The surface this nanobody covers is made of a helix, a neighboring strand and the loops around them. It belongs to BGO39_27430, a UPF0102 protein from unclassified Chloroflexota. Nobody has measured binding here: every structure and outcome is a computed prediction.

Target sequence: MERRARKTLGNLGERLAAGKLTEMGYRIISTNWRCEIGELDIVAWHGDCLTFVEVRTRRGGRAGTPEESITPVKRQRLQNLVEAYLISHTELQDGKGQPPPCRVDLAAVEFEPGGKLVRLDLIENIIN

Starting nanobody: QVQLVESGGGLVRPGGSLRLSCAASGSTFIPKSMGWYRQAPGKQRELVARIMLNGSTDYADSVKGRFTISRDNAKNAVYLQMNSLKPEDTAVYYCNAIYIGDPLFLYWGQGTQVTVSS

Modelled complex:
């Protein structure tokens, strides 16, 4: 019951994040891209920068900021996933065979216990 | 403007050794990560070995115990010592470097051919 409700809320959080990104002028090109080492939640262009958006969904007043949850281990995993994506998408390379510049952003989504949305923020460049 | 130049490829018999070198130029920053990938005909480019600025390393299972990666931060160079080479190691080997910032930049070299043939 709890695990199913959390998965449903996570799916909603991802859809809400995608909507906000579209409003902000991002051009989403993939959602839930998977490879053998994990999953990228949202891949989008923001201008000429290929942006990977990690979506973090919470319910209730849990402690800590989304930035504080991005540990060195998590940063390395996200970097590895970006590399995997770029290797799989050679059509994105320029005329010299180089991939576009990249950025990893965080979408912080928070719901009340009853399911009402209370936070939807984008935090840029979380693996710098 | 960063350029990566590989060298050290060639033809070698099974059981032989080669040492690949790659130097990065065009930036005063030290890359967070340098590494080697390889691509055999008809296959996707795959990680062979990676070395981080802090010295930690990551190797593909297929090369563990046979290949050793190292880096020289003063030269912005990375090296791959390849021992006990097998025909399956035949590929174009690509150097890469990752510069962390806003934005993040990943660069590839042009590749060097390694051929292991009896």
């Amino acid at each position: 019951m709890e695990r199913r409700a959390r998965k449903t809320l996570g799916n909603l959080g991802e859809r809400l994040a995608a909507g906000k990104l579209t409003e902000m002028g991002y051009r989403i090109i993939s959602t839930n891209w998977r490879c053998e080492i994990g999953e990228l939640d949202i891949v989008a262009w923001h201008g000429d920068c290929l942006t990977f958006v990690e979506v973090r969904t919470r319910r209730g007043g849990r402690a800590g900021t989304p930035e504080e949850s991005i540990t060195p281990v998590k940063r390395q995993r996200l970097q590895n996933l970006v590399e995997a994506y770029l290797i799989s998408h050679t059509e994105l390379q320029d005329g010299k065979g180089q991939p576009p510049p990249c950025r990893v952003d965080l979408a912080a989504v928070e719901f009340e216990p009853g399911g009402k949305l209370v936070r939807l923020d984008l935090i840029e460049n979380i693996i710098n | 403007q960063v350029q990566l130049v590989e060298s050290g490829g060639g033809l070698v018999r099974p059981g032989g050794s080669l040492r690949l070198s790659c130097a990065a130029s065009g930036s005063t920053f030290i890359p967070k990560s340098m590494g080697w990938y390889r691509q055999a005909p008809g296959k996707q480019r795959e990680l062979v070995a990676r070395i981080m600025l802090n010295g930690s390393t990551d190797y593909a299972d297929s090369v563990k115990g046979r290949f050793t990666i190292s880096r020289d931060n003063a030269k912005n160079a990375v090296y791959l010592q390849m021992n006990s080479l097998k025909p399956e190691d035949t590929a174009v080997y690509y150097c890469n470097a990752i510069y962390i910032g806003d934005p993040l930049f990943l660069y590839w070299g042009q590749g060097t051919q390694v051929t292991v043939s009896s």

Residues are numbered sequentially along each chain, without an antibody numbering scheme. Each variant is built on, and compared with, the best design so far, called the current lead.

## Arginine at 106

What does L106R do in the nanobody's CDR3 loop? It is predicted to be strongly deleterious. The leucine rests against target E83 and P99, whereas the arginine variant has no reliable binding pose. A long, charged side chain may fit poorly here despite the nearby glutamate.

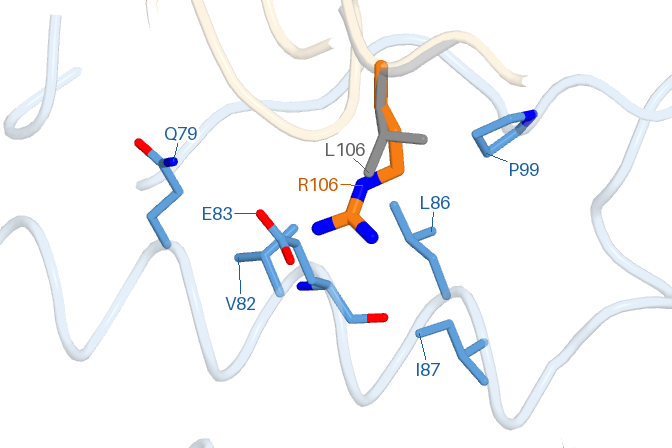
L106R laid onto the earlier design's pose, with the old side chain gray, the new one orange and target residues, including E83 and P99, blue. Here and below, any dashes link polar atoms that lie close in one sampled model; some don't hold up in repeat predictions, and the text doesn't count them.

## Proline at 98

How does I98P, also in CDR3, fare? The result is a large predicted loss. The isoleucine lies against Q79 and E83 on the target helix, and with proline the nanobody cannot be placed with confidence. Proline offers less side chain and restricts the backbone, and either could matter.

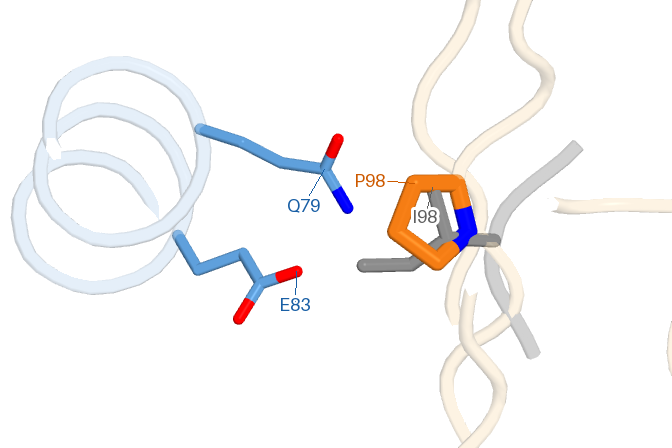
I98P with target Q79 and E83.

## Alanine at 33

What happens with S33A in CDR1? It is predicted to be highly deleterious. The serine only grazes target Q79, yet removing its hydroxyl leaves the pose uncertain. So faint a contact does not explain the size of the effect.

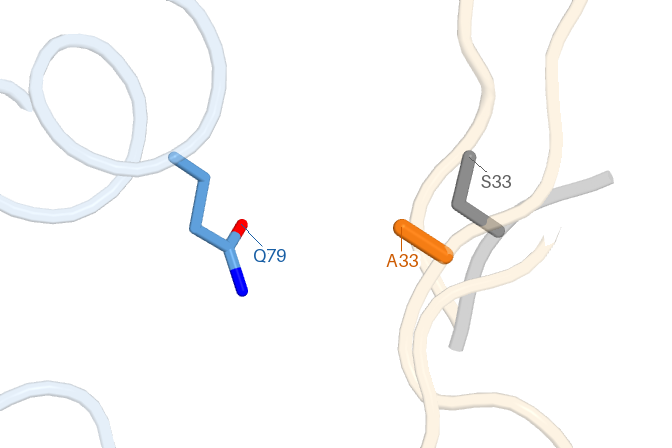
S33A beside target Q79.

## Threonine at 33

And S33T, at the same position? This is a predicted gain, and it becomes the current lead. Where serine hardly reaches target Q79, threonine forms a hydrogen bond with it. Threonine keeps the hydroxyl and adds a methyl group, which may help hold that hydroxyl in a useful orientation.

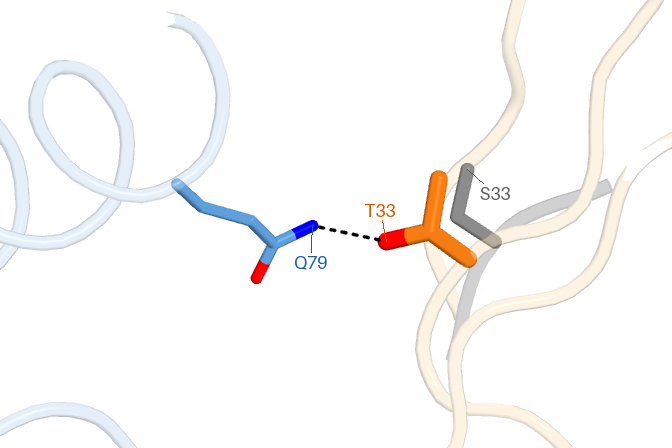
S33T beside target Q79.

## Positions 105 and 106

What comes of pairing F105N/L106F in CDR3? The pair is predicted to be neutral and is not kept. Binder N105 gives up most of the phenylalanine's contact with target P101. Meanwhile, F106 lies against target V82, E83, L86 and C102, where leucine meets E83 and P99. The changes may offset each other, but neither is tested alone.

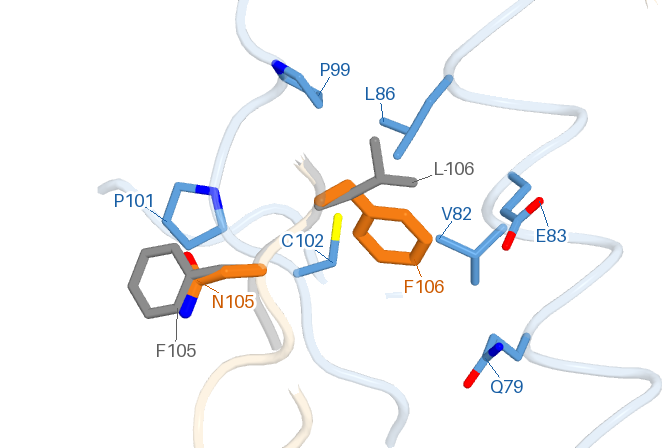
F105N/L106F with target residues including V82, E83, L86, P101 and C102.

## Tyrosine at 98

How does an aromatic ring do in I98Y? It brings a large predicted loss. Tyrosine keeps the isoleucine's contact with target Q79 but loses E83, and the hydrogen bond from binder T33 to Q79 disappears. The ring may be too bulky to share this stretch of helix with its neighbors.

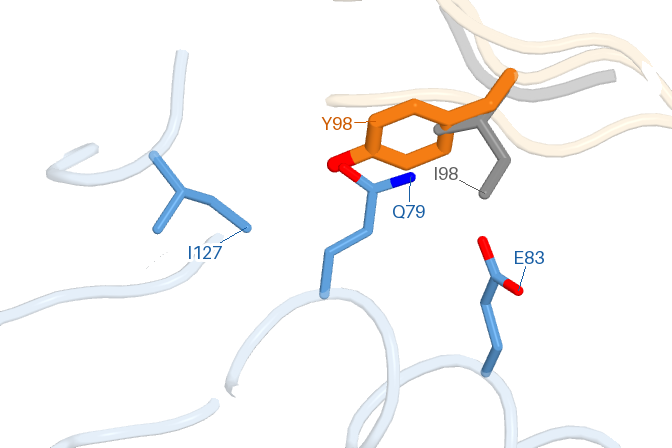
I98Y with target Q79, E83 and I127.

## Serine at 107

What is the effect of Y107S, at the end of CDR3? It is predicted to be deleterious. Tyrosine and serine both just brush target Q98, so the contacts leave this result unexplained.

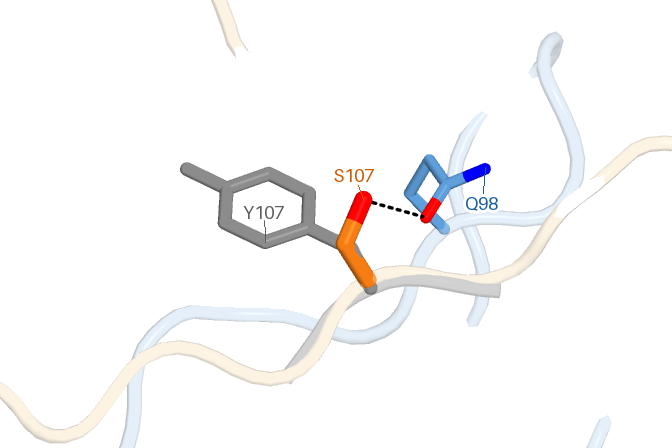
Y107S beside target Q98.

## Methionine at 104

Where does the CDR3 substitution L104M take the design? It is predicted to be beneficial and joins S33T in the current lead. Both residues sit against C102 on the target strand and make a backbone-to-backbone hydrogen bond with it, while leucine's contact with target I127 is lost. Flexible methionine may settle more easily here, though the contacts show no clear reason for the gain.

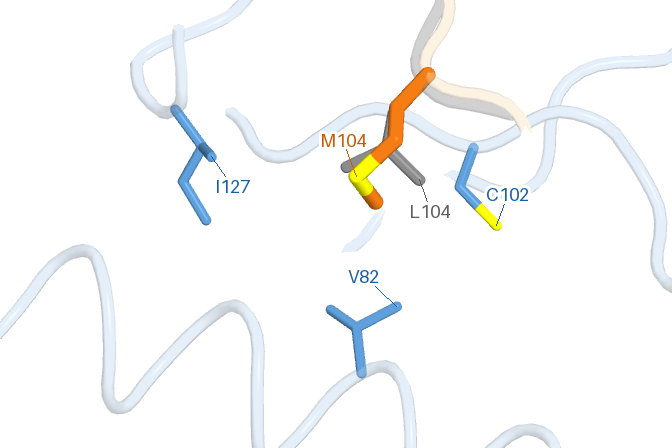
L104M with target V82, C102 and I127.

## Threonine at 30

What about I30T in CDR1? The prediction is neutral, so isoleucine stays. Neither side chain keeps a lasting contact with the target, which probably explains why a more polar residue makes little difference.

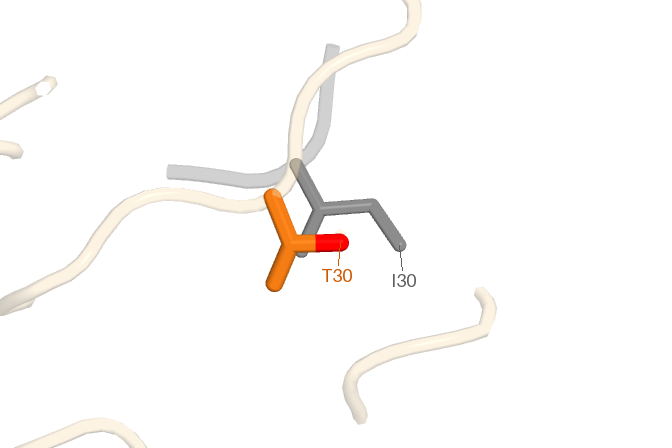
I30T, with no target residue close enough to be drawn.

## Leucine at 100

What follows from swapping isomers in CDR3 with I100L? There is no appreciable predicted gain or loss, and the current lead stands. Both side chains lean on target N128, suggesting that this loop contact is indifferent to where they branch.

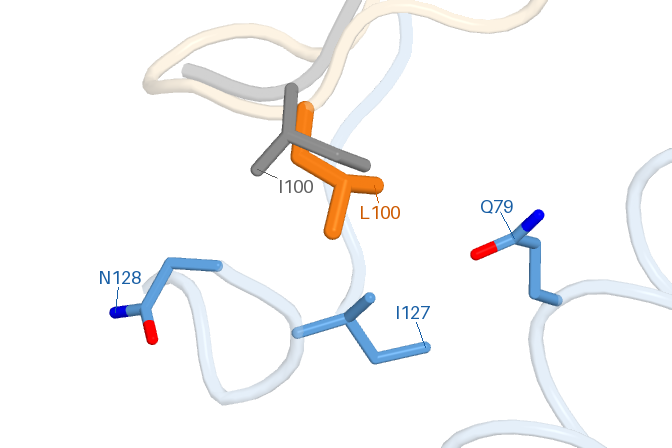
I100L with target Q79, I127 and N128.

## Positions 33 and 107

How does T33P/Y107H, spanning CDR1 and CDR3, turn out? A large loss is predicted. Proline has no hydroxyl, and the hydrogen bond to target Q79 dwindles to a glancing contact. Histidine, like tyrosine, only skims target Q98. The missing bond is a plausible cause, but either substitution could contribute.

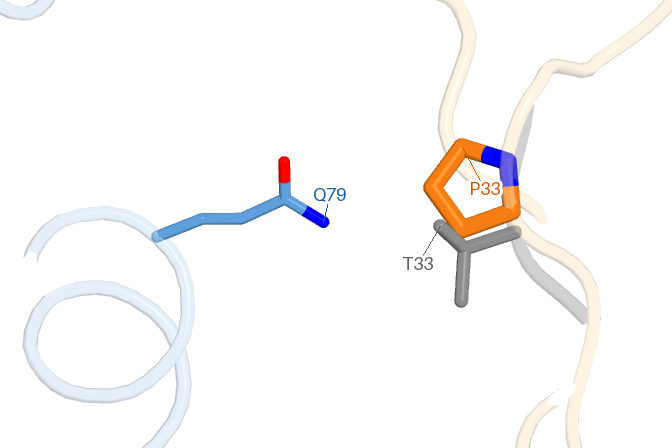
T33P beside target Q79.

## Positions 102 and 103

What does D102S/P103A do in the middle of CDR3? The pair is predicted to be beneficial, and both substitutions enter the current lead. Binder D102 rests on target N125 but sits near another negative charge, target E124. Serine removes that charge and only lightly touches target R103 and N125.

At 103, proline's packing against target P101 gives way to faint alanine contacts with P101, C102 and N125. Elsewhere, binder M104 gains contact with target Q79, while binder W108 loses target P99. Less repulsion or a freer loop could explain the gain, and the two substitutions cannot be credited separately.

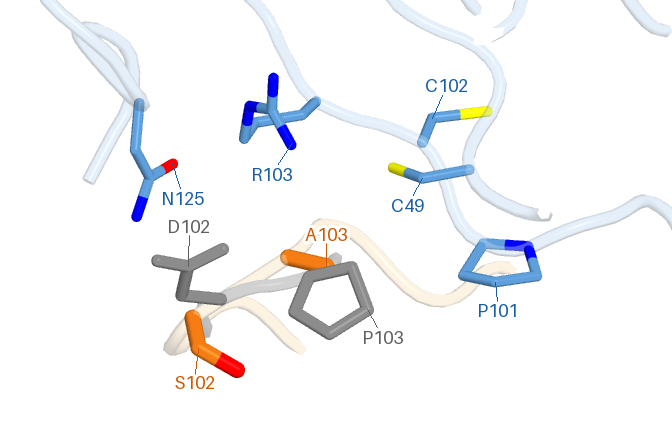
D102S/P103A with target C49, P101, C102, R103 and N125.

## Valine at 103

Does A103V change the picture? It is predicted to be neutral, and alanine remains. Valine grazes target C49, P101 and C102, much as alanine grazes P101, C102 and N125, and binder M104 loses its contact with target Q79. The extra bulk seems to find nothing firm to rest on.

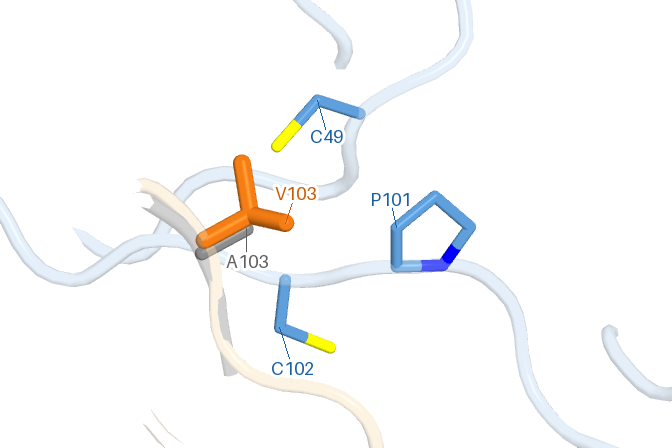
A103V with target C49, P101 and C102.

## Positions 50 and 107

What happens when R50N/Y107L alters CDR2 and CDR3 together? The predicted loss is large. Binder R50 makes a hydrogen bond to target N80 and a salt bridge to E83, while the short, uncharged asparagine holds no stable contact. Position 107 still only brushes target Q98. New packing of binder L106 on target E83, and W108 on P99, does not compensate. Losing arginine is the likely cause, although Y107L may share in it.

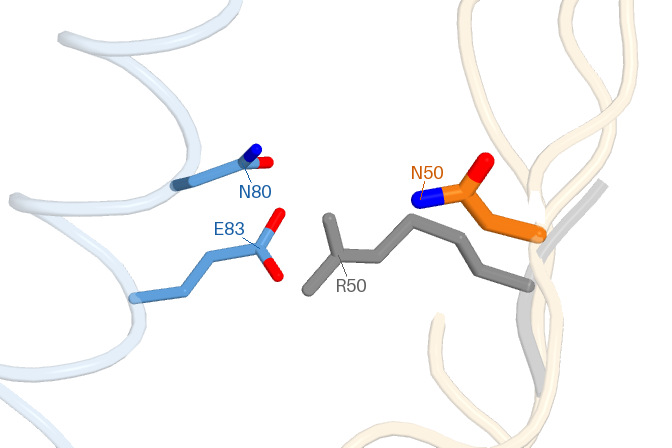
R50N with target N80 and E83.

## Tyrosine at 50

How does R50Y fare as a single substitution? It is predicted to be strongly deleterious. Tyrosine settles against target Q76, but arginine's bonds to N80 and E83 are gone. A large side chain apparently cannot stand in for positive charge and hydrogen bonding here.

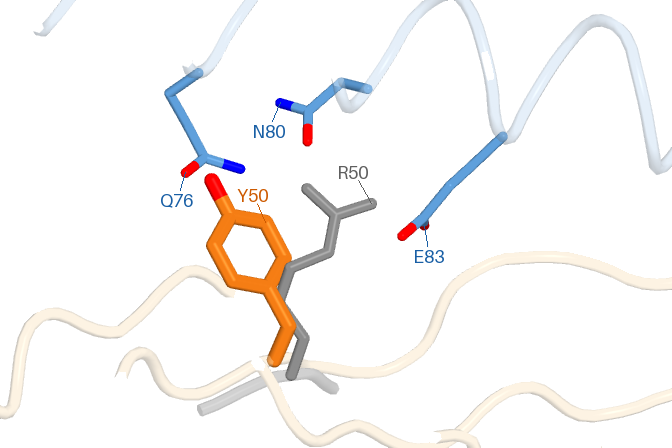
R50Y with target Q76, N80 and E83.

## Positions 50 and 101

And the combination R50Y/G101T? Again a large loss is predicted, this time with no trustworthy pose. In the current lead, R50 bonds to target N80 and E83, and the backbone of G101 in CDR3 forms a hydrogen bond with target N125. Threonine might strain that backbone, but R50Y is so costly alone that the effect of G101T is unclear.

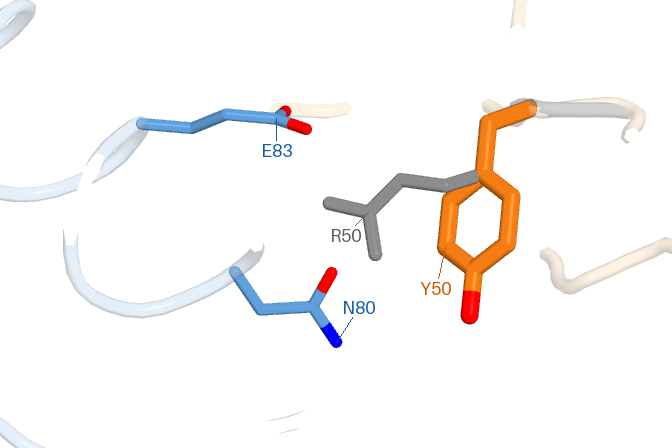
R50Y laid onto the earlier design's pose, with target N80 and E83.

## Valine at 98

What does trimming one carbon with I98V do? It is predicted to be neutral and is not adopted. Isoleucine presses on target E83, whereas valine only skims Q79 and E83. New contacts may make up the difference: binder K32 forms a hydrogen bond with target Q79, and binder R50 and L106 pack against target N80 and E83, respectively.

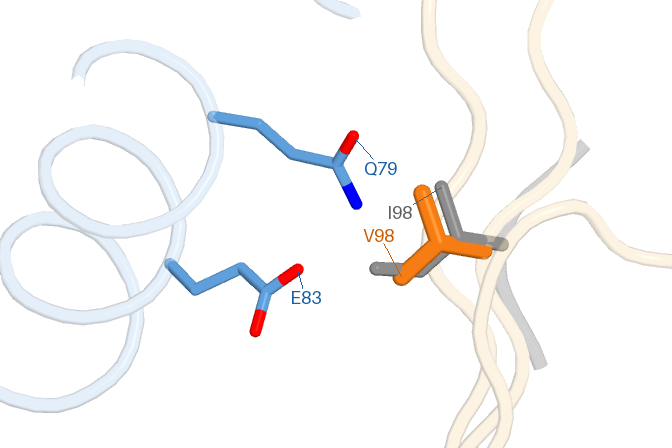
I98V with target Q79 and E83.

## What this target wants

The best design overall carries S33T/D102S/P103A/L104M. It represents a large predicted gain over the starting nanobody, and its interface is modelled with confidence.

Final sequence: QVQLVESGGGLVRPGGSLRLSCAASGSTFIPKTMGWYRQAPGKQRELVARIMLNGSTDYADSVKGRFTISRDNAKNAVYLQMNSLKPEDTAVYYCNAIYIGSAMFLYWGQGTQVTVSS

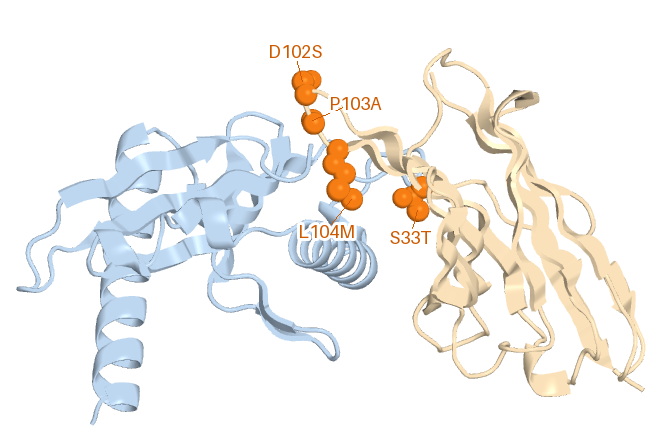
The whole final complex, with the target pale blue, the binder pale orange and the side chains that differ from the start as orange spheres.

Along the target helix, the predictions favor well-matched polar partners: threonine at binder position 33 for Q79, and arginine at 50 for N80 and E83. Framework residues, never varied here, extend the interface. Binder Y37, Q44 and W108 all lie against target I87 and form hydrogen bonds with E83, S88 and Q98, respectively.

In CDR3, the predictions favor mostly hydrophobic packing. Position 98 suits a compact branched residue, isoleucine or valine, and 100 takes isoleucine or leucine. Methionine is preferred to leucine at 104, where the backbone pairs with target C102. Binder F105 and L106 cover target P101 and P99, and the G101 backbone bonds to target N125. At binder 102 and 103, the small, uncharged serine and alanine pair is favored over aspartate and proline.

The same predictions argue against arginine at 106, proline or tyrosine at 98, serine at 107, losing the hydroxyl at 33, and giving up the arginine at 50.